# Shaping a minibinder for a SufE family protein

A leucine on a helix of the target, a SufE family protein from Bacteroidales, lies where the second and third helices of a 66-residue minibinder both meet its surface.

Target sequence: MSLIDEREAEIIEEFSFSDDWLDIYQLIIDKGNDGAGIDARYKDDSHLIEGCQSKVWVNAEMVDGKVYYQGESNTEIVNGIVSILVYILSGNEPQDILDAKLTFIDKIGLQEHLTPTRSNGMLAMIKQMRLYAMAFAAQQQK

Starting binder sequence: GEEEEELELLLLLLSKGAKKVLKQVIEQMKRRGLDDPEAVRRVKKRFIKEFYKYLKDDPELFNFLQ

That leucine is target Leu131. All structures and binding effects here are computed, not measured. Each variant is compared with the current lead, initially the starting design, and mutations always belong to the binder.

## Val21Phe/Gln28Phe/Arg46Gly

Problem: In helix 2, Val21 rests against target Gln128, Leu131 and Tyr132, and Gln28 hydrogen-bonds to the backbone of target Ala60. In helix 3, Arg46 bonds to the backbone of target Ala138, Gln141 and Lys142. What do two phenylalanines and a glycine do?

Solution: Predicted affinity decreases sharply. The binder shifts, with Phe21 against target Lys127 and Leu131, Phe28 against target Tyr132, Ala135 and Phe136, and Gly46 without a lasting partner. The new packing probably cannot repay the lost backbone bonds.

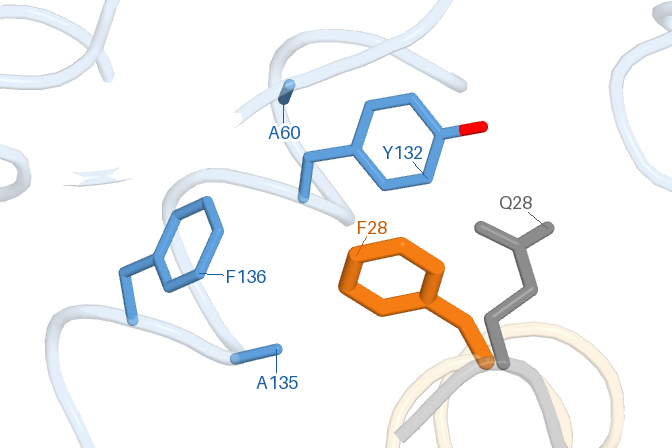
Gln28Phe near target Ala60, Tyr132 and Phe136 (blue), with the old side chain (gray) overlaid on the pose of the new (orange). These views use one predicted model apiece and draw its polar contacts as dashes; the text counts only contacts that most of the models share.

## Leu61Tyr

Problem: Leu61, in a binder loop, lies against target Lys127. Does an aromatic ring change anything?

Solution: Predicted affinity holds about steady, and the mutation is not kept. Tyr61 meets the same lysine, apparently adding little.

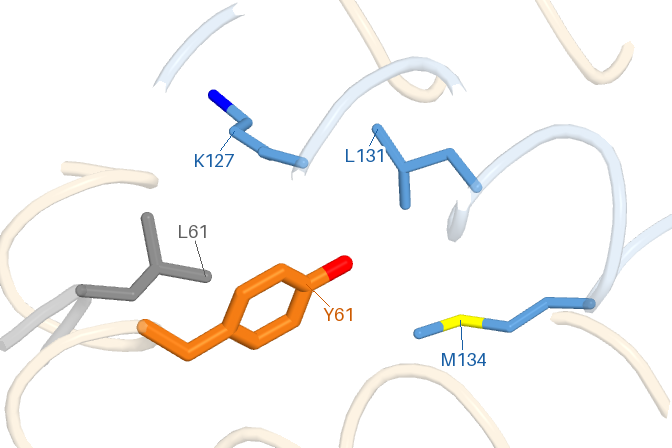
Leu61Tyr beside target Lys127, Leu131 and Met134.

## Arg46Lys/Phe47Arg/Glu60Asp

Problem: Arg46 bonds to the target backbone, neighboring Phe47 covers target Leu131, Met134 and Ala135, and loop residue Glu60 touches target Leu123. How do two conservative swaps and a new charge fare?

Solution: They are predicted to diminish binding greatly, and no reliable placement of the binder emerges. Putting charged arginine on a hydrophobic patch is a plausible cause, though it is not tested alone.

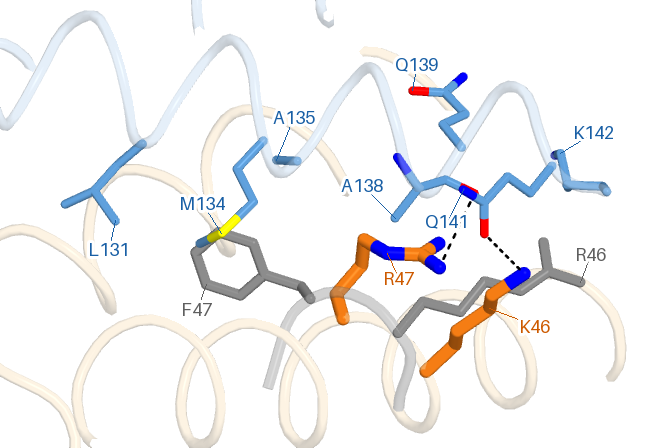
Phe47Arg and Arg46Lys with target Leu131, Met134, Ala138 and Gln141.

## Met29Leu/Arg46Leu/Leu61Val

Problem: Met29 in helix 2 touches target Gln139, Arg46 bonds to the target backbone, and Leu61 meets target Lys127. What follows from these aliphatic replacements?

Solution: Predicted affinity decreases steeply. Leu29 keeps its partner, Val61 loses its own, and Leu46 touches target Ala138 and Gln141 without hydrogen bonding. Binder Gln24 also lets go of target Tyr132. The missing polar contacts probably contribute.

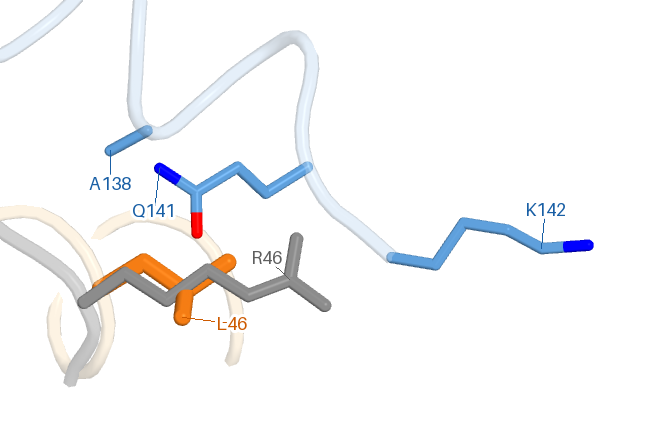
Arg46Leu facing target Ala138, Gln141 and Lys142.

## Val25Ala/Phe47Tyr/Phe51Asn

Problem: Val25 in helix 2 sits on target Ala135 and Phe136, while Phe47 and Phe51 in helix 3 share target Leu131. What if this cluster becomes smaller and more polar?

Solution: A large decrease in predicted affinity follows, and the binder's position becomes uncertain. Together the mutations likely weaken the hydrophobic cover over the target helix.

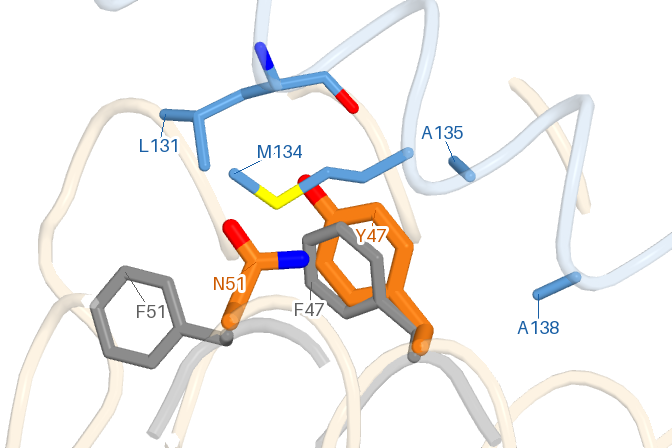
Phe47Tyr and Phe51Asn, overlaid on the earlier pose, near target Leu131, Met134 and Ala135.

## Val21Leu

Problem: Val21 nestles among target Gln128, Leu131 and Tyr132. What does one more carbon do?

Solution: This mutation alone is predicted to diminish binding severely, leaving no trustworthy model of the complex. Since leucine is also hydrophobic, size or shape is the likely problem: the helices may approach too closely to admit it.

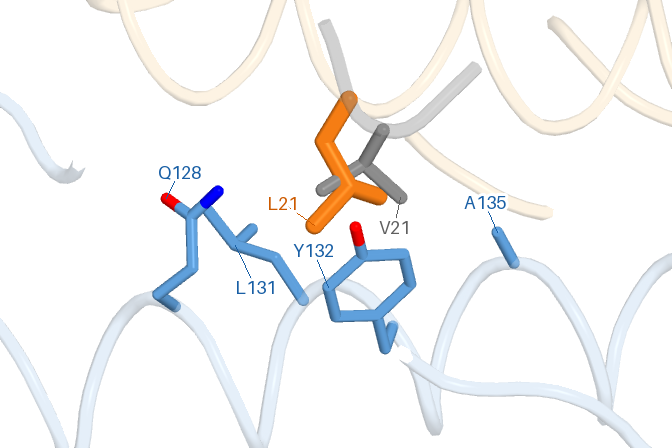
Val21Leu among target Gln128, Leu131, Tyr132 and Ala135.

## Lys16Glu

Problem: Lys16 in helix 2 forms a salt bridge with target Glu50. What happens when its charge is reversed?

Solution: Predicted affinity is essentially unchanged, and the current lead stays. Glu16 still touches target Glu50 without the bridge, which may be worth little because water competes for both charges.

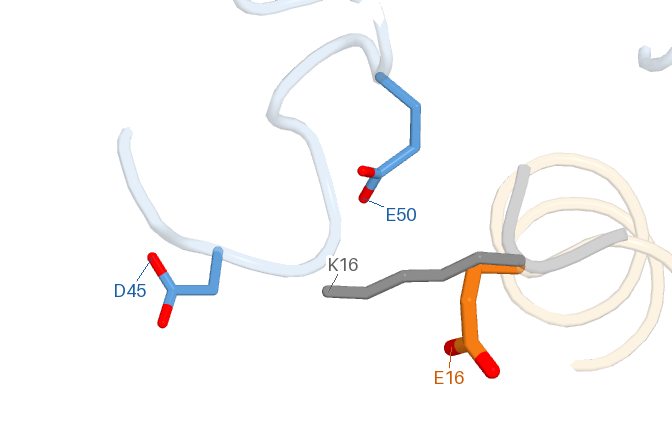
Lys16Glu near target Asp45 and Glu50.

## Lys16Gly/Asp58Val/Glu60Ala

Problem: Lys16 pairs with target Glu50, while in the loop Asp58 grazes target Lys127 and Glu60 meets target Leu123. What does removing these charges do?

Solution: Predicted affinity decreases. Gly16 scarcely reaches its partner, and Val58 and Ala60 hold no lasting contact. Because the salt bridge appears dispensable, lost packing or a helix loosened by glycine is the likelier explanation.

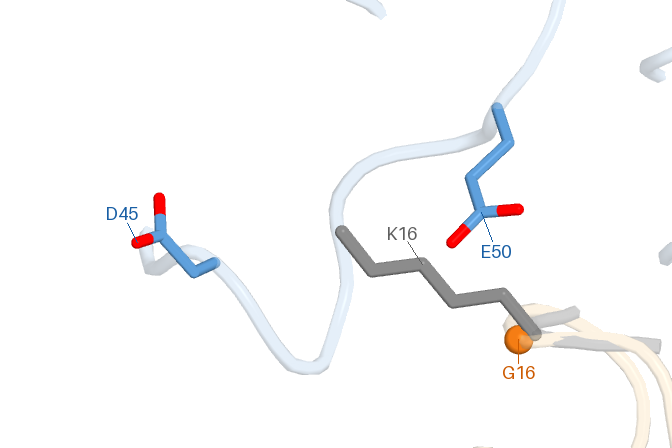
Lys16Gly near target Asp45 and Glu50.

## Gly17Asn/Val21Tyr/Met29Asn

Problem: Along helix 2, the Gly17 backbone bonds to target Gln128, Val21 lies by target Leu131 and Tyr132, and Met29 touches target Gln139. How do polar side chains fare here?

Solution: The set is predicted to diminish binding greatly, with no dependable bound arrangement. Crowding by Tyr21 would agree with Val21Leu, although either asparagine could contribute.

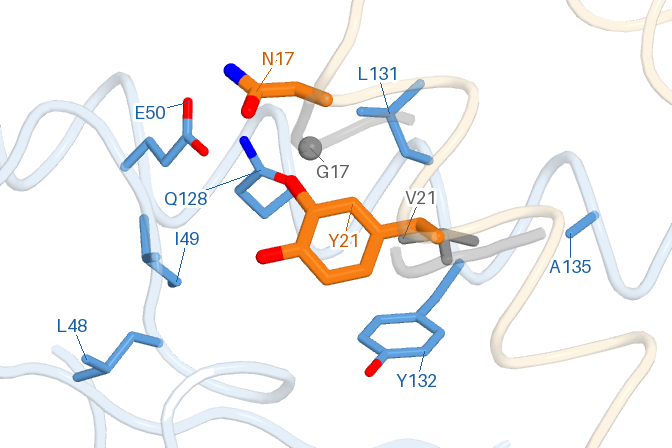
Val21Tyr and Gly17Asn with target Glu50, Gln128, Leu131 and Tyr132.

## Glu50Met

Problem: The binder's own Glu50, in helix 3, only brushes target Met134. What does methionine do in its place?

Solution: It is predicted to boost binding, and this variant becomes the current lead. Met50 lies across target Met134, Ala137 and Ala138, and binder Phe64 now reaches target Lys127. A flexible nonpolar chain probably suits this hydrophobic patch better than a carboxylate, which is costly to remove from water.

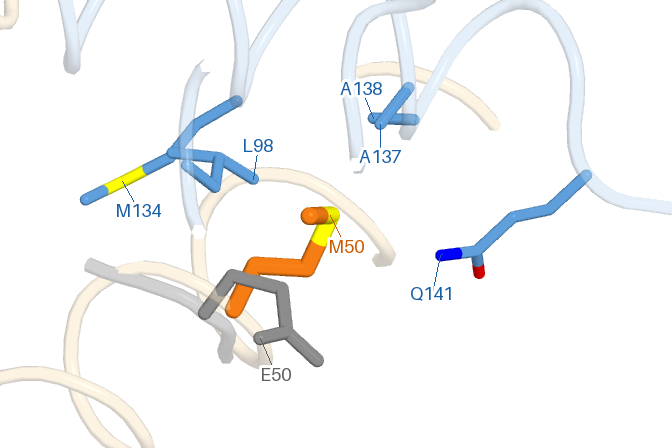
Glu50Met beside target Met134, Ala137 and Ala138.

## Lys16His/Arg46Tyr/Phe64Tyr

Problem: Lys16 pairs with target Glu50, Arg46 bonds to the backbone of target Ala138 and Gln141, and loop residue Phe64 touches target Lys127. What do polar rings bring?

Solution: Predicted affinity decreases. His16 and Tyr46 stay in contact but lose the salt bridge and backbone bonds, respectively, while Tyr64 disengages. Earlier variants make position 46 a likelier cause than position 16.

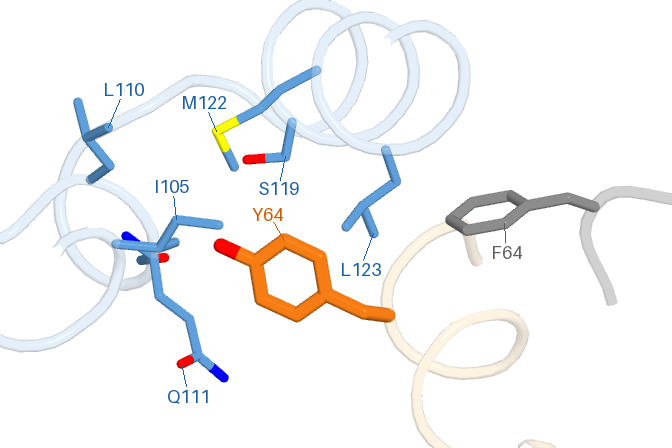
Phe64Tyr, with the old binder overlaid on the new pose, and target Ser119, Met122 and Leu123.

## Val21Ala/Gln24Asn/Phe62Tyr

Problem: Val21 touches target Leu131 and Tyr132. One turn along, Gln24 bonds to target His47, Tyr132 and the Ser46 backbone, while loop residue Phe62 has no regular partner. What comes of shortening the first two and adding a hydroxyl to the third?

Solution: Predicted affinity increases, and all three mutations join Met50 in the current lead. Ala21 keeps the same neighbors, Asn24 bonds to the backbone of target Ala60, and Tyr62 stays unengaged. Binder Gln28 gains a bond to the target Met62 backbone, and binder Arg32 a salt bridge with target Glu61. Shorter side chains may let helix 2 settle better, but no single mutation can be credited.

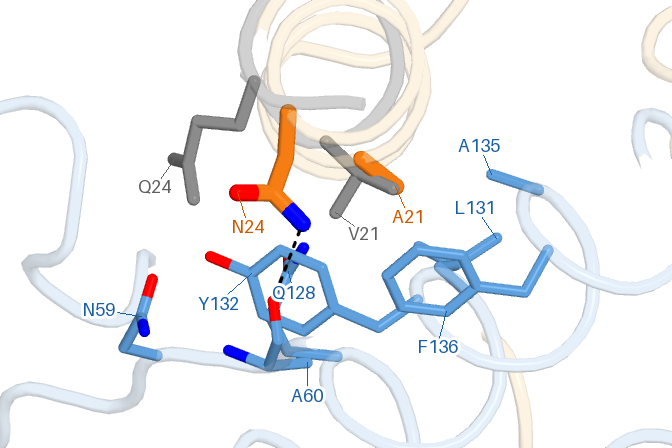
Gln24Asn and Val21Ala with target Ala60, Leu131 and Tyr132.

## Ala21Asn/Arg32Pro/Met50Phe

Problem: Ala21 faces target Leu131 and Tyr132, Arg32 in helix 2 engages target Glu61 and Met62, and Met50 covers target Met134, Ala137 and Ala138. How does this trio of replacements perform?

Solution: Predicted affinity decreases drastically, and the binder cannot be placed with confidence. Proline may disrupt the helix, asparagine may crowd position 21, and rigid phenylalanine may fit poorly. These causes cannot be separated.

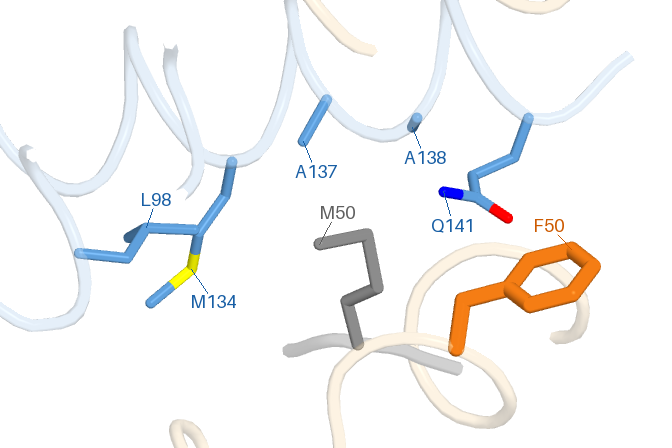
Met50Phe near target Leu98, Met134, Ala137 and Ala138.

## Arg31Glu/Phe51Tyr/Leu65Phe

Problem: Arg31 in helix 2 has no stable target contact, Phe51 rests on target Leu131 and Met134, and loop residue Leu65 meets target Lys127. Do these mutations matter?

Solution: Predicted affinity stays about level, so none is carried forward. Tyr51 retains target Leu131, while Glu31 and Phe65 make no persistent contact. The contacts given up appear to be minor.

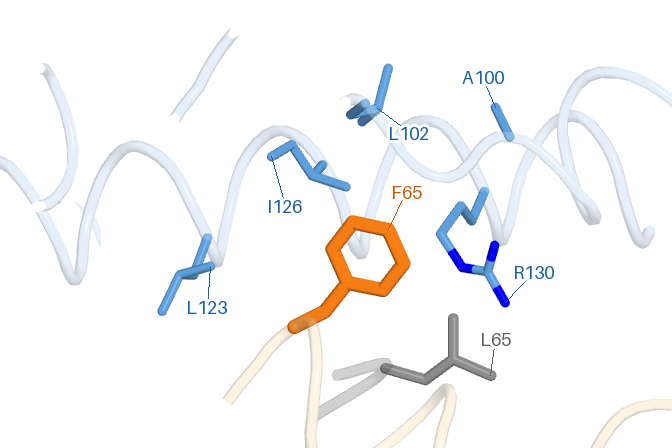
Leu65Phe, with the old binder overlaid on the new pose, and target Leu123, Ile126 and Arg130.

## Leu22Val/Arg46Leu/Met50Val

Problem: Leu22 in helix 2 skims target Ala135, Arg46 bonds to the target backbone, and Met50 spans target Met134, Ala137 and Ala138. What do shorter, branched side chains do?

Solution: They are predicted to diminish binding strongly. Val22 still skims its neighbor, but Leu46 cannot make the backbone bonds, Val50 reaches only target Met134, and binder Asn24 loses its bond to target Ala60. Lost hydrogen bonding and reduced coverage probably add up.

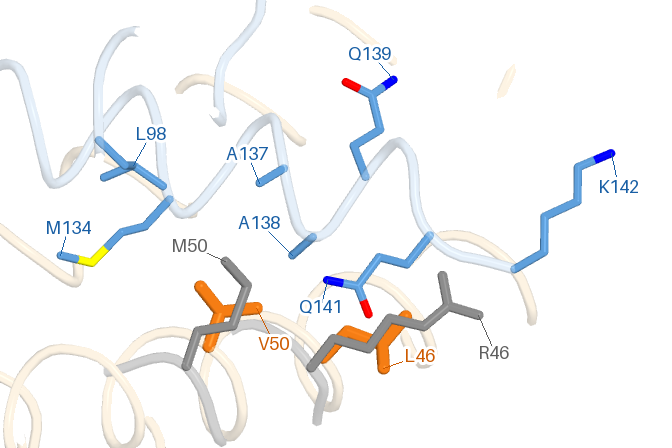
Arg46Leu and Met50Val with target Met134, Ala138 and Gln141.

## Ala21Pro/Val25Phe/Leu65Asn

Problem: Ala21 adjoins target Leu131 and Tyr132, Val25 touches target Ala135, Phe136 and Gln139, and Leu65 meets target Lys127. What follows from two rings in helix 2 and an amide in the loop?

Solution: The result is a large decrease in predicted affinity. Pro21 and Phe25 keep those neighbors and Asn65 detaches, while binder Gly17 and Asn24 lose their bonds to target Gln128 and Ala60. Proline distortion or added bulk may reseat the helix unfavorably.

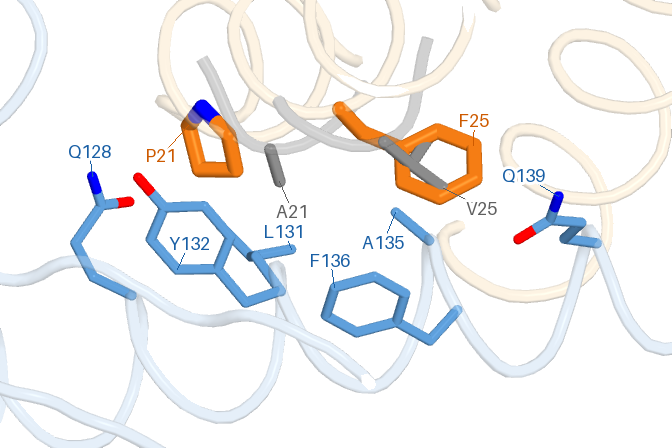
Val25Phe and Ala21Pro against target Leu131, Tyr132, Ala135 and Phe136.

## Arg46Asn/Tyr54Ala/Leu61Phe

Problem: Arg46 bonds to the backbone of target Ala138 and Gln141, Tyr54 in helix 3 lies on target Leu98 and Met134, and Leu61 now just grazes target Arg130. What happens when the first two shrink and the third grows?

Solution: The combination is predicted to boost binding and becomes the current lead. Asn46 preserves the backbone bonds, Ala54 hardly reaches target Met134, and Phe61 settles against target Ile126, Lys127 and Arg130. Binder Arg42 also picks up target Lys142. The amide apparently replaces arginine as a hydrogen-bond donor, and the loop packing may outweigh the lost tyrosine, though the effects are not isolated.

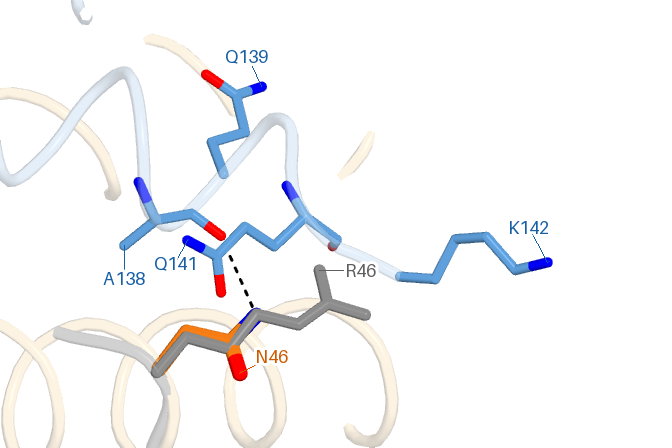
Arg46Asn beside target Ala138, Gln139, Gln141 and Lys142.

## The resulting design

The best design overall carries Val21Ala/Gln24Asn/Arg46Asn/Glu50Met/Tyr54Ala/Leu61Phe/Phe62Tyr. Its predicted affinity is far above that of the start, and its interface is modelled with confidence. Here Tyr62 also hydrogen-bonds to target Arg130 and contacts target Leu131 and Met134.

Final binder sequence: GEEEEELELLLLLLSKGAKKALKNVIEQMKRRGLDDPEAVRRVKKNFIKMFYKALKDDPEFYNFLQ

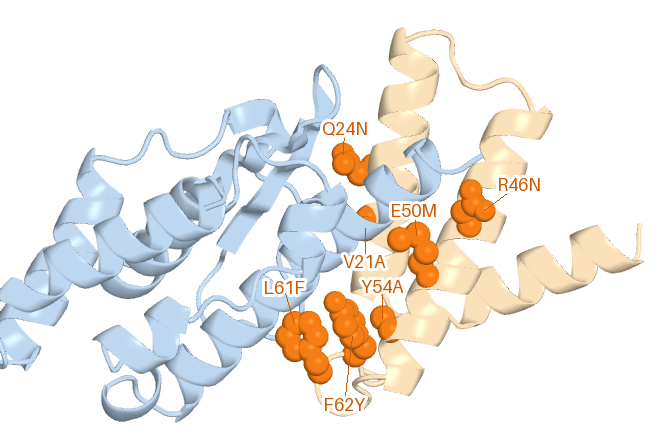
The final complex, with the target pale blue, the binder pale orange and the mutated side chains as orange spheres.

## What this target wants from a binder

The predictions favor hydrophobic cover over the target helix from Leu131 to Ala138, supplied by binder Val25, Phe47, an aromatic ring at 51 and methionine at 50. Binder position 21 does best small and nonpolar, as alanine or valine. Aromatic loop residues at 61 and 62 extend the cover in the final model, although their separate worth is unknown.

Around this core, the predictions favor hydrogen bonds to the target backbone, made by binder Lys20, Asn24, Gln28, Arg32 and either asparagine or arginine at 46. The salt bridge from binder position 16 appears optional.

The clearest thing to avoid is a side chain larger than valine at binder position 21. With less certainty, because the mutations come in groups, the predictions also disfavor proline in helix 2, charge at 47, valine at 50, and glycine, leucine, tyrosine or even lysine at 46.